The target was an acyl carrier protein from Actinomycetes.

Target sequence: MSPSEILTHLTAILVRVAEVDSAAVTADKSFVEDLDVDSLVLVEAVVVAEDEFGVRISDDDMEHISTVGELVGHIERASSSAAGETGPAEAAGVGAGSAGQA

Starting antibody Fv, numbered sequentially along each chain: VH: EVQLVESGGGLVQPGGSLRLSCAASGFDLSERGMNWVRQAPGKGLEWVSYIAKSRDVAYYADSVKGRFTISRDNAKNSLYLQMNSLRAEDTAVYYCARLRYFVPPEPNPDDFDYWGQGTLVTVSS VL: DIVMTQSPLSLPVTPGEPASISCRSSQSVGVNNDVDYLDWYLQKPGQSPQLLIYLASNRASGVPDRFSGSGSGTDFTLKISRVEAEDVGVYYCMQSLGRITFGQGTRLEIK

Modelled complex:
């Protein structure tokens, strides 16, 4: 999955979970400072992203992620690693814009 | 093969409680987010609740918030819906569902939707 | 919530003829004109729903190529090029951009 595709789907997750304007979401934006996403809501969005992309995003990983582009990069790397060896058994929940409600 | 089997439906009076179960086989429930969807008799589909595969993140439709609780027991490979303060409008067939990945990986049997056969809940005096 | 409106609600079709079902959303279900979070389901009599089309136009595995989906933004169409007896049931569109909502359903019948 390309970074552009990941950004599109991550944007949909942020719209659903954090009520962010989709037009405001670009790779250079900070979740807290630019998008006004509080830390608790960000944790929820990350959990939804783990399910939707079939990846793992640990608390340690999140210490190094403050911008949308940084999270996109992590998802890209984690997706490549999962697809290479363990297969895509990781469940995504409902698709982007799934049943989750923030 | 993947199977989801709901149980625990029945007749209950308004204000009562009921606990639905969904037994999963053919996959590890701990690896997937799960949903409940309901269908009132002769009506369309309504999403009810979602629970993530990890951490205790769960979401609910506004019509059931505060009354219903979704949960999982990964050791039993089972999903649950605790329904309290039931109303006549909660009468429906309740499905548990494992929905496809958001963006499926390359062709893979695990990227299908799977739905149970449903269990009927009737809320009536 | 995003309201999904289907038409027609009842669709009698002669076997072998085409069928078309419309779905309109109260607001766009697309992101950045890139992906439309719109799926189509079929519920055959006495069965659970089954996925036909995901993300507006992609056929789910095992779905015959006589089914196709199109549209973007707020307007979507499911087409069946030649209706067969096994296609009888209720068709739902579903959006997943926001909190999941379904259309009211379109009952397809053989006349």
């Amino acid at each position: 999955m390309s970074p552009s595709e990941i950004l599109t789907h991550l944007t949909a997750i942020l719209v659903r979970v954090a009520e962010v304007d989709s037009a405001a979401v670009t790779a250079d934006k900070s979740f807290v400072e630019d998008l006004d996403v509080d830390s608790l809501v960000l944790v929820e969005a990350v959990v939804v992203a783990e399910d939707e992309f079939g990846v793992r995003i640990s608390d340690d990983d999140m210490e190094h992620i403050s911008t949308v582009g940084e999270l996109v990069g992590h998802i890209e790397r984690a997706s490549s690693s999962a697809a290479g060896e363990t297969g895509p058994a990781e469940a995504a929940g409902v698709g982007a814009g799934s049943a989750g409600q923030a | 093969e993947v199977q989801l089997v709901e149980s625990g439906g029945g007749l209950v009076q308004p204000g009562g409680s009921l606990r639905l179960s969904c037994a999963a086989s053919g996959f590890d429930l701990s690896e997937r987010g799960m949903n409940w969807v309901r269908q009132a008799p002769g009506k369309g589909l309504e999403w009810v609740s979602y629970i993530a595969k990890s951490r205790d993140v769960a979401y609910y439709a506004d019509s059931v918030k505060g009354r219903f609780t979704i949960s999982r027991d990964n050791a039993k490979n089972s999903l649950y819906l605790q329904m309290n303060s039931l109303r006549a409008e909660d009468t429906a067939v309740y499905y548990c569902a494992r929905l496809r990945y958001f963006v499926p990986p390359e062709p893979n049997p695990d990227d299908f939707d799977y739905w149970g056969q449903g269990t009927l809940v009737t809320v009536s005096s | 919530d995003i309201v999904m409106t289907q038409s027609p609600l009842s669709l009698p079709v002669t076997p072998g003829e085409p069928a078309s079902i419309s779905c309109r959303s109260s607001q766009s279900v697309g992101v950045n004109n890139d992906v439309d979070y719109l799926d189509w389901y079929l519920q055959k009599p006495g069965q659970s729903p089954q996925l036909l089309i995901y993300l507006a136009s992609n056929r789910a595995s095992g779905v015959p190529d006589r089914f196709s989906g199109s549209g973007s933004g707020t307007d979507f169409t499911l087409k069946i090029s030649r209706v067969e007896a096994e296609d009888v049931g209720v068709y739902y569109c579903m959006q997943s951009l926001g909190r999941i909502t379904f259309g009211q359903g379109t009952r397809l019948e053989i006349k």

All structures and binding changes here were predicted by a computational model rather than measured.

The first step combined VH S54A with VL Y37D. Ser54, in CDR-H2, grazed target Val47 and Glu50, while Tyr37, in CDR-L1, hydrogen-bonded to target His9 and packed against it and Ala12. Computationally, this binder bound far less favorably than the starting design, which was retained. No reliable pose emerged. Trading an aromatic ring for a short, charged side chain may have been costly, but the two mutations were not separated.

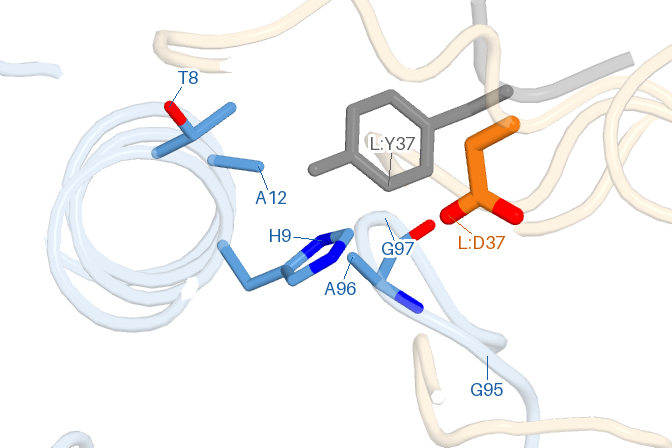
VL Y37D laid onto the earlier pose near target Thr8, His9 and Ala12, with the old side chain gray, the new one orange and target residues blue. These views use one predicted model apiece and draw its polar contacts as dashes; the text goes by what most predictions agree on, which may be fewer bonds.

The next step, VH Y50W, replaced a CDR-H2 tyrosine that hydrogen-bonded to target Asp51. The variant's predicted engagement with the target intensified, and it became the best design so far. Trp50 packed against target Val48 and Asp51, and a shift in pose brought VH Val103 onto target Phe53. The gain may have owed as much to this repositioning as to the larger ring.

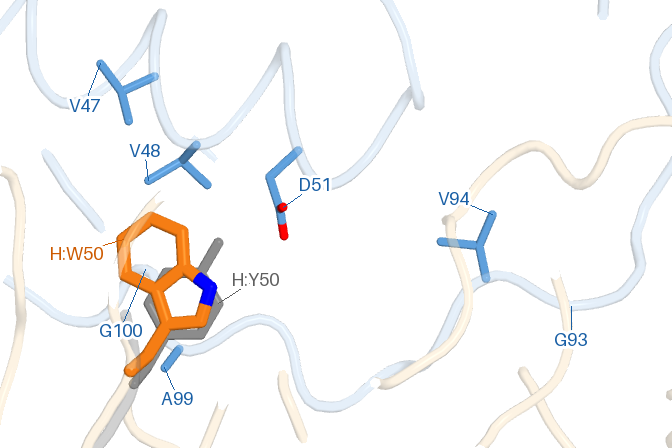
VH Y50W near target Val47, Val48 and Asp51.

VH K53S, S54R and P109D were then introduced together. Lys53 lay against target Glu50 and hydrogen-bonded to the backbone of Val55, whereas Ser54 and Pro109 had no stable target contacts. Predicted affinity increased relative to the best design so far, and all three were carried forward. Ser53 hydrogen-bonded to target Asp51 and Arg56. Arg54 formed a salt bridge with target Glu50 and a hydrogen bond to the Ile57 backbone, although it also lay against the like-charged Arg56. Asp109 made no steady contact, so the new polar network was the likelier source of the gain.

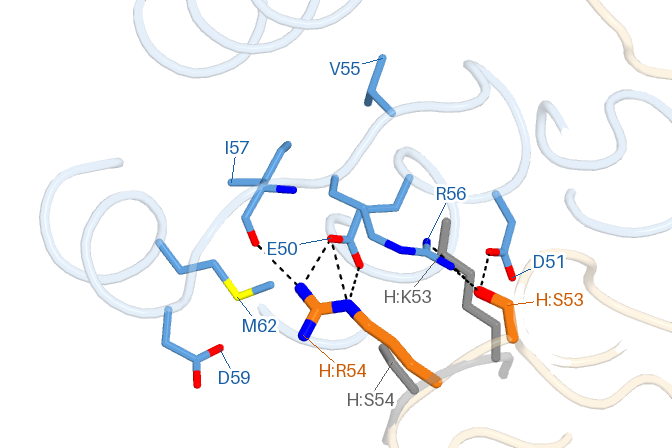
VH K53S and S54R near target Glu50, Asp51, Arg56 and Ile57.

VL V31G removed a CDR-L1 side chain that packed against target Thr8, Thr11 and Ala12. In the model, the variant bound less favorably than the best design so far and was discarded. Gly31 made no lasting contact, and VL Leu97 lost target Ala12 as the pose moved. New VH contacts apparently could not replace the valine's nonpolar packing on this helix.

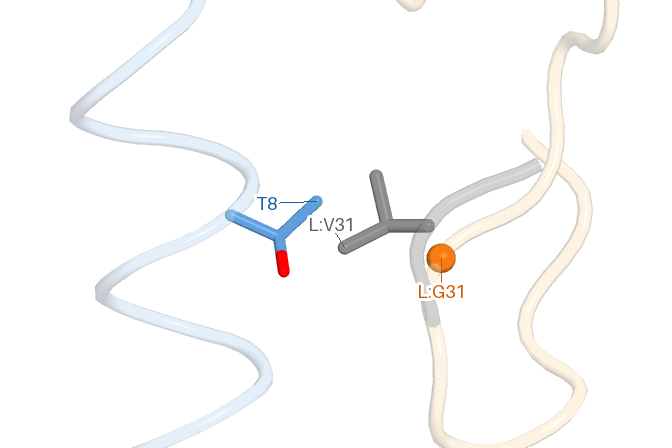
VL V31G near target Thr8, with the earlier binder laid onto the new pose.

VH S53G altered the serine that bonded to target Asp51 and Arg56. Predicted engagement faded, so the serine stayed. Gly53 kept only the backbone hydrogen bond to Asp51. The salt bridge with target Glu50 passed from VH Arg54 to Arg55, and VH Ser30 lost its bond to target Arg56. The small hydroxyl probably helped organize this polar patch.

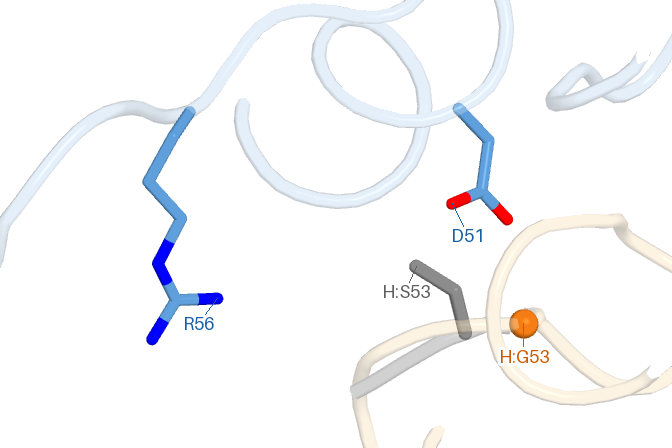
VH S53G near target Asp51 and Arg56.

The following step paired VH Y101M with VL Y37H. Tyr101, in CDR-H3, only brushed target Asp51 and Glu52, while Tyr37 held target His9 and Ala12. Computed affinity decreased relative to the best design so far, and neither mutation was kept. Met101 reached target Gly54, Thr86 and Pro88, but His37 retained only Ala12, and VL Ser96 lost its backbone hydrogen bond to target Arg16. Losing His9 was a plausible cause, though the methionine may have contributed.

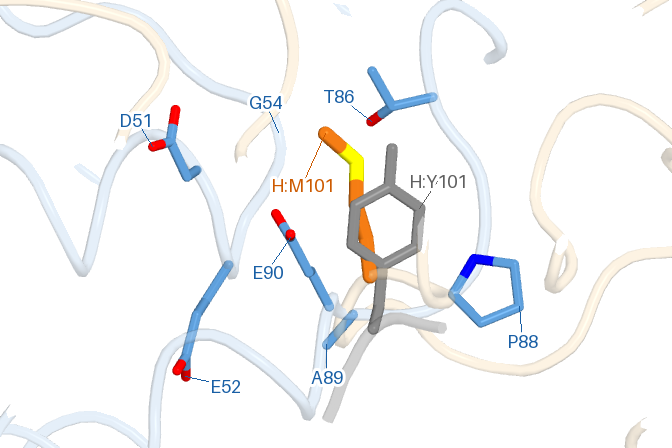
VH Y101M near target Asp51, Glu52, Gly54, Thr86 and Pro88.

In VH W50V with P105K, the tryptophan had packed against target Val48 and Ser98, and the proline had no regular partner. The modelled binder bound comparably to the best design so far, which remained in place. Val50 lost steady contact, Lys105 grazed target Glu5, and VH Val57 settled onto target Glu44. The indole's packing therefore seemed dispensable, unless the other changes offset its loss.

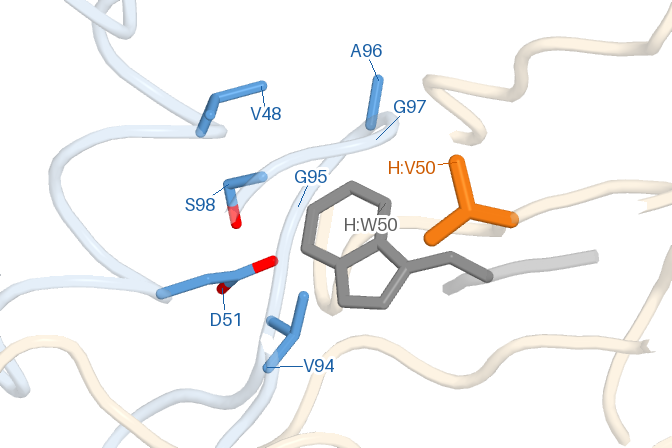
VH W50V near target Val48, Asp51 and Ser98.

VL Y37K changed only the tyrosine resting on target His9 and Ala12. Engagement was predicted to weaken, and the mutation was dropped. Lys37 still touched His9 but lost the hydrogen bond and Ala12. VL Val31, Val35 and Ser96 also lost contacts with target Thr11, Thr8 and Arg16, respectively. A flexible, charged chain evidently could not seat VL against this helix as the flat ring had.

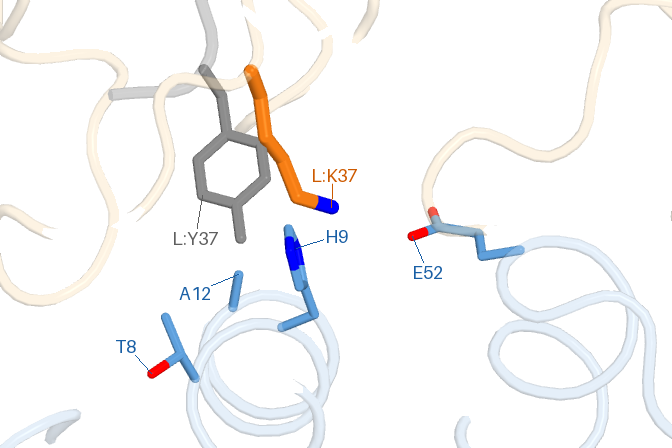
VL Y37K near target Thr8, His9, Ala12 and Glu52.

VH R98S replaced an arginine at the base of CDR-H3 that had no consistent target contact. Predicted affinity matched that of the best design so far, and the mutation was not adopted. Ser98 likewise made none. VH Val57 gained target Glu44 while VH Val103 lost target Met1, a small exchange consistent with a position outside the interface.

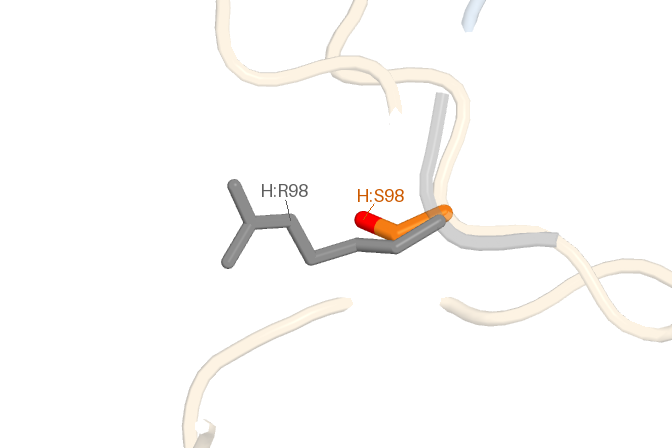
VH R98S, with the earlier binder laid onto the new pose and no target residue close enough to draw.

VL N32H changed a CDR-L1 asparagine that lightly touched target Ser22. Computationally, the variant bound about as well as the best design so far and was set aside. His32 packed against target Thr11 and hydrogen-bonded to the Ser22 backbone. These added contacts did not explain the flat result.

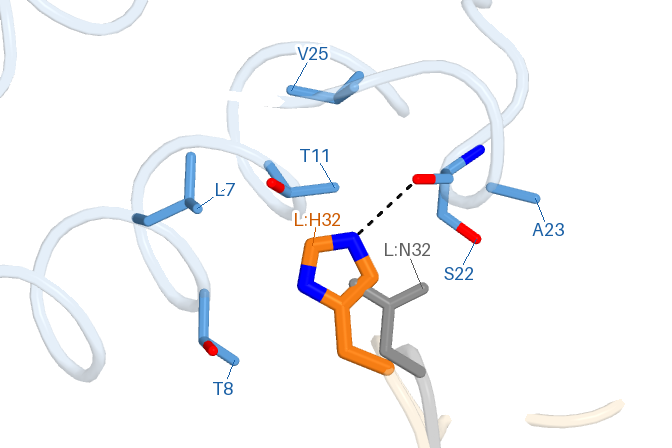
VL N32H near target Thr8, Thr11 and Ser22.

The next step combined VH R98Y, VH E106F and VL D34L. Arg98 and Glu106 had no stable partners, whereas Asp34 hydrogen-bonded to target Thr8. Predicted engagement remained steady, and none was retained. Tyr98 packed on target Gly93, Phe106 skimmed Ala89 and Glu90, and Leu34 only grazed Thr8. The aromatic residues met the glycine- and alanine-rich tail, which was probably too flexible to offer much, although small gains could have masked the lost hydrogen bond.

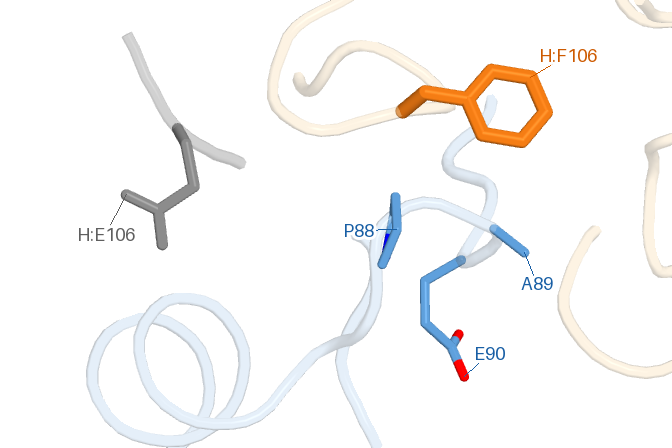
VH E106F near target Pro88, Ala89 and Glu90, with the earlier binder laid onto the new pose.

VH E31T, VH V103F and VL R99Y followed. Glu31 grazed target Arg56, Val103 packed on target Met1, and Arg99 grazed target Arg16. Modelled affinity was on a par with the best design so far, which stood. Phe103 covered target His9 as well as Met1, Thr31 brushed target Pro88 and Ala89, and Tyr99 stayed marginal. VH Ser30 lost its bond to target Arg56, so modest gains and losses may have cancelled.

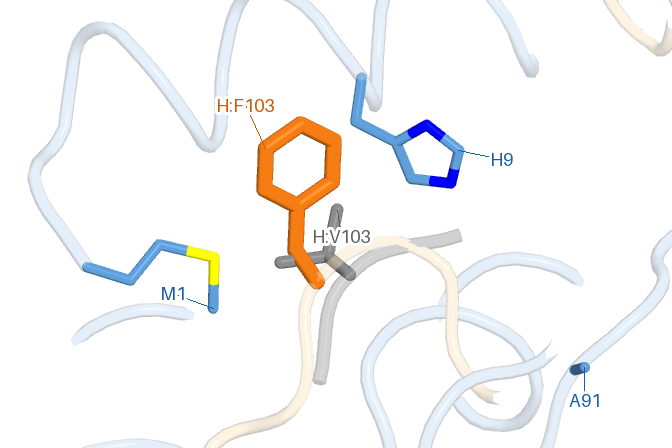
VH V103F near target Met1, His9 and Ala91.

Another step joined VH S53T and R55Y with VL Y37W. Ser53 bonded to target Asp51 and Arg56, and Tyr37 held target His9 and Ala12. Arg55 lay across target Val43 and Val47 and formed a salt bridge with Asp59. The computed binding was less favorable than that of the best design so far, and the set was rejected. Trp37 preserved the tyrosine's contacts and added target Glu52, while Tyr55 kept the valine packing but replaced the salt bridge with a hydrogen bond. Thr53 lost the serine's bonds, perhaps because its extra methyl group fitted poorly. The contacts pointed toward CDR-H2 without isolating a cause.

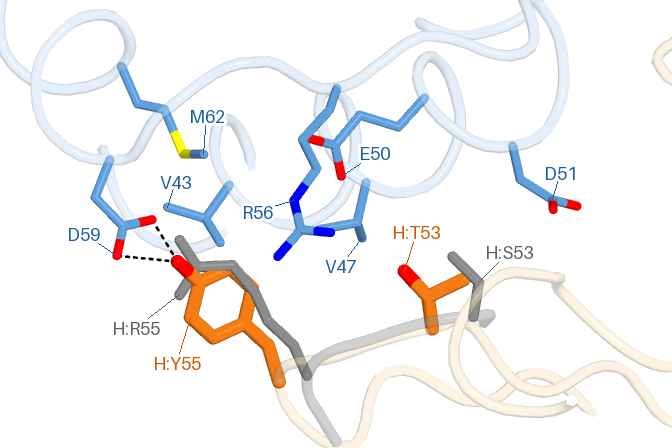
VH R55Y and S53T near target Val43, Val47, Asp51, Arg56 and Asp59.

VH Y101P and VL G98W replaced two lightly engaged residues. Tyr101 brushed target Asp51 and Glu52, and Gly98, in CDR-L3, brushed target Arg16 and Ala99. Predicted engagement strengthened, making this the best design so far. Pro101 packed against target Glu52, and the backbones of VH Phe102 and Val103 formed hydrogen bonds with that residue. Trp98 packed on target Val15 and Glu19. Proline may have set the loop's shape while tryptophan covered new surface, but neither could be credited alone.

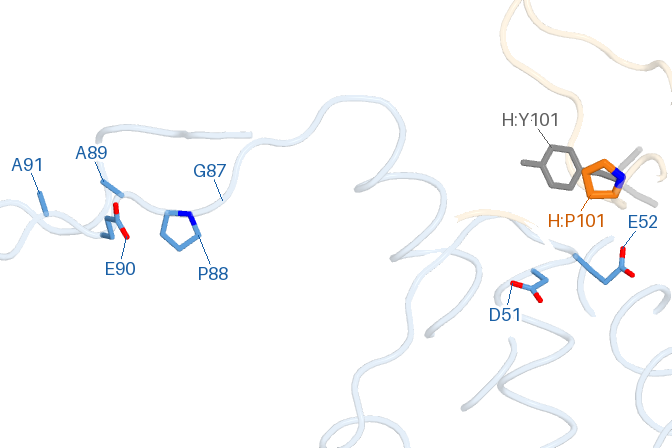
VH Y101P near target Asp51 and Glu52.

VL Y37I put a branched aliphatic residue in place of the ring contacting target His9 and Ala12. Predicted affinity fell far below that of the best design so far, and tyrosine was kept. Ile37 made no stable contact, VL Asp34 lost target Thr8, and VH Phe102 lost target Ile13. Hydrophobicity alone seemed insufficient without the tyrosine's reach and hydroxyl, and the disruption spread to both chains.

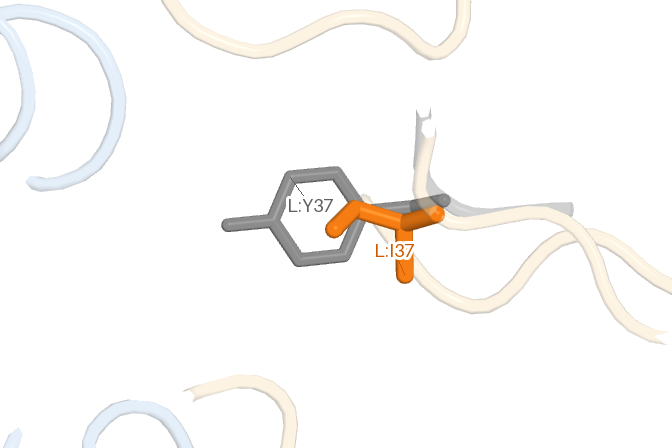
VL Y37I, with the earlier binder laid onto the new pose and no target residue close enough to draw.

VH W50I replaced the tryptophan packing on target Val48. In the model, the variant bound comparably to the best design so far, which was unchanged. Ile50 had no steady contact. As with valine, losing the indole cost little, suggesting that the earlier Y50W gain came from removing tyrosine or changing the pose.

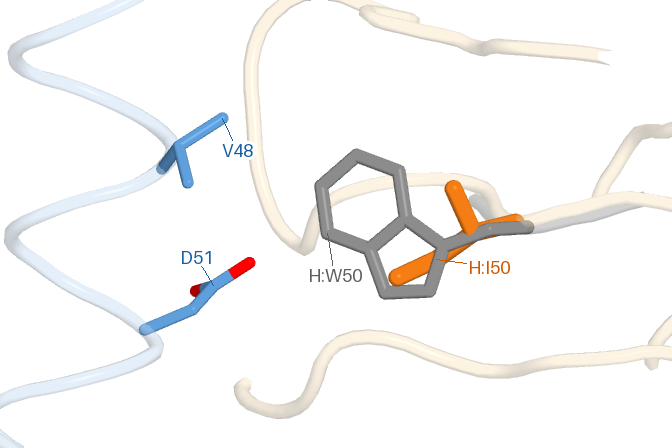
VH W50I near target Val48 and Asp51.

VH P101Y and F102G were then combined with VL Y37S. Pro101 packed on target Glu52, and Tyr37 held target His9 and Ala12. Phe102 lay against target His9, Ile13 and Glu52, bonding to the last through its backbone. Predicted engagement dropped sharply, and the mutations were discarded. Tyr101 packed on target Asp51 and Glu52, but Gly102 only grazed the target and Ser37 lost steady contact. VL Asp34 also lost target Thr8, and VL Trp98 slid from target Val15 to Arg16. Removing both rings around His9 was the likely cause, though their shares were unresolved.

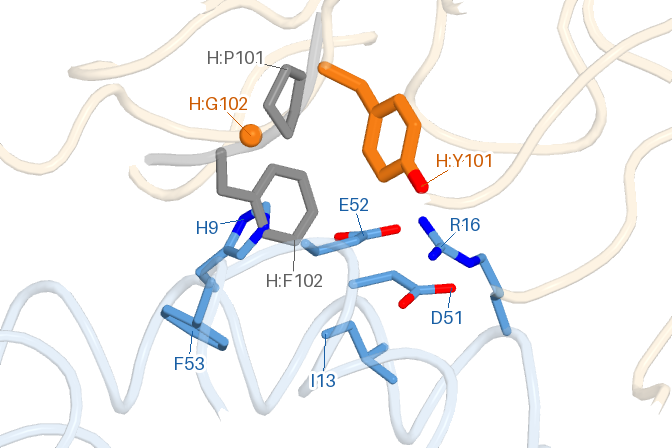
VH F102G and P101Y near target His9, Ile13, Asp51 and Glu52.

The best design overall carried VH Y50W, K53S, S54R, Y101P and P109D with VL G98W. It had a confidently modelled interface and was predicted to bind far better than the starting design.

Final sequence: VH: EVQLVESGGGLVQPGGSLRLSCAASGFDLSERGMNWVRQAPGKGLEWVSWIASRRDVAYYADSVKGRFTISRDNAKNSLYLQMNSLRAEDTAVYYCARLRPFVPPEPNDDDFDYWGQGTLVTVSS VL: DIVMTQSPLSLPVTPGEPASISCRSSQSVGVNNDVDYLDWYLQKPGQSPQLLIYLASNRASGVPDRFSGSGSGTDFTLKISRVEAEDVGVYYCMQSLWRITFGQGTRLEIK

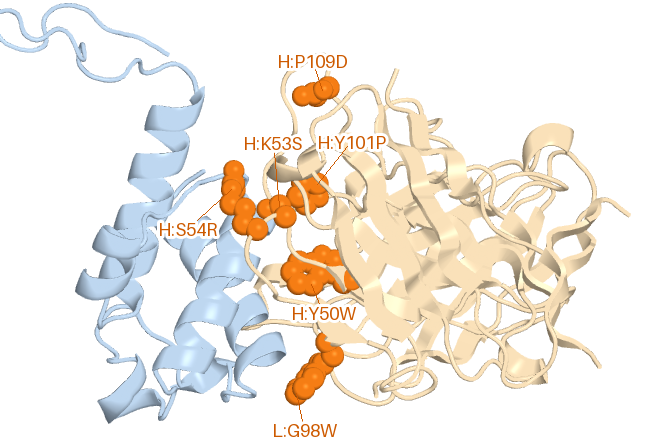
The final complex, with the target pale blue, the binder pale orange and side chains that differ from the start shown as orange spheres.

The predictions favored a binder that gripped two regions of this target. On the first helix, from Thr8 to Arg16, they favored rings and nonpolar packing: VL Tyr37 and VH Phe102 around target His9, VL Val31 across target Thr8, Thr11 and Ala12, and VL Leu97 and Trp98 on target Val15. Every variant lacking VL Tyr37 fared worse, and the lysine and isoleucine substitutions did so on their own.

Along the acidic stretch from target Glu44 to Asp59, the predictions favored well-placed polar groups. VH Ser53 supplied a small hydroxyl for target Asp51, VH Arg55 crossed target Val43 and Val47 to pair with Asp59, and the CDR-H3 backbone following Pro101 bonded to target Glu52. VH position 50 tolerated tryptophan, valine or isoleucine, and extra contacts at the rim or with the target's tail brought no evident gain. The changes to avoid were replacing VL Tyr37, reducing VL Val31 or VH Ser53 to glycine and, less certainly, removing the ring of VH Phe102.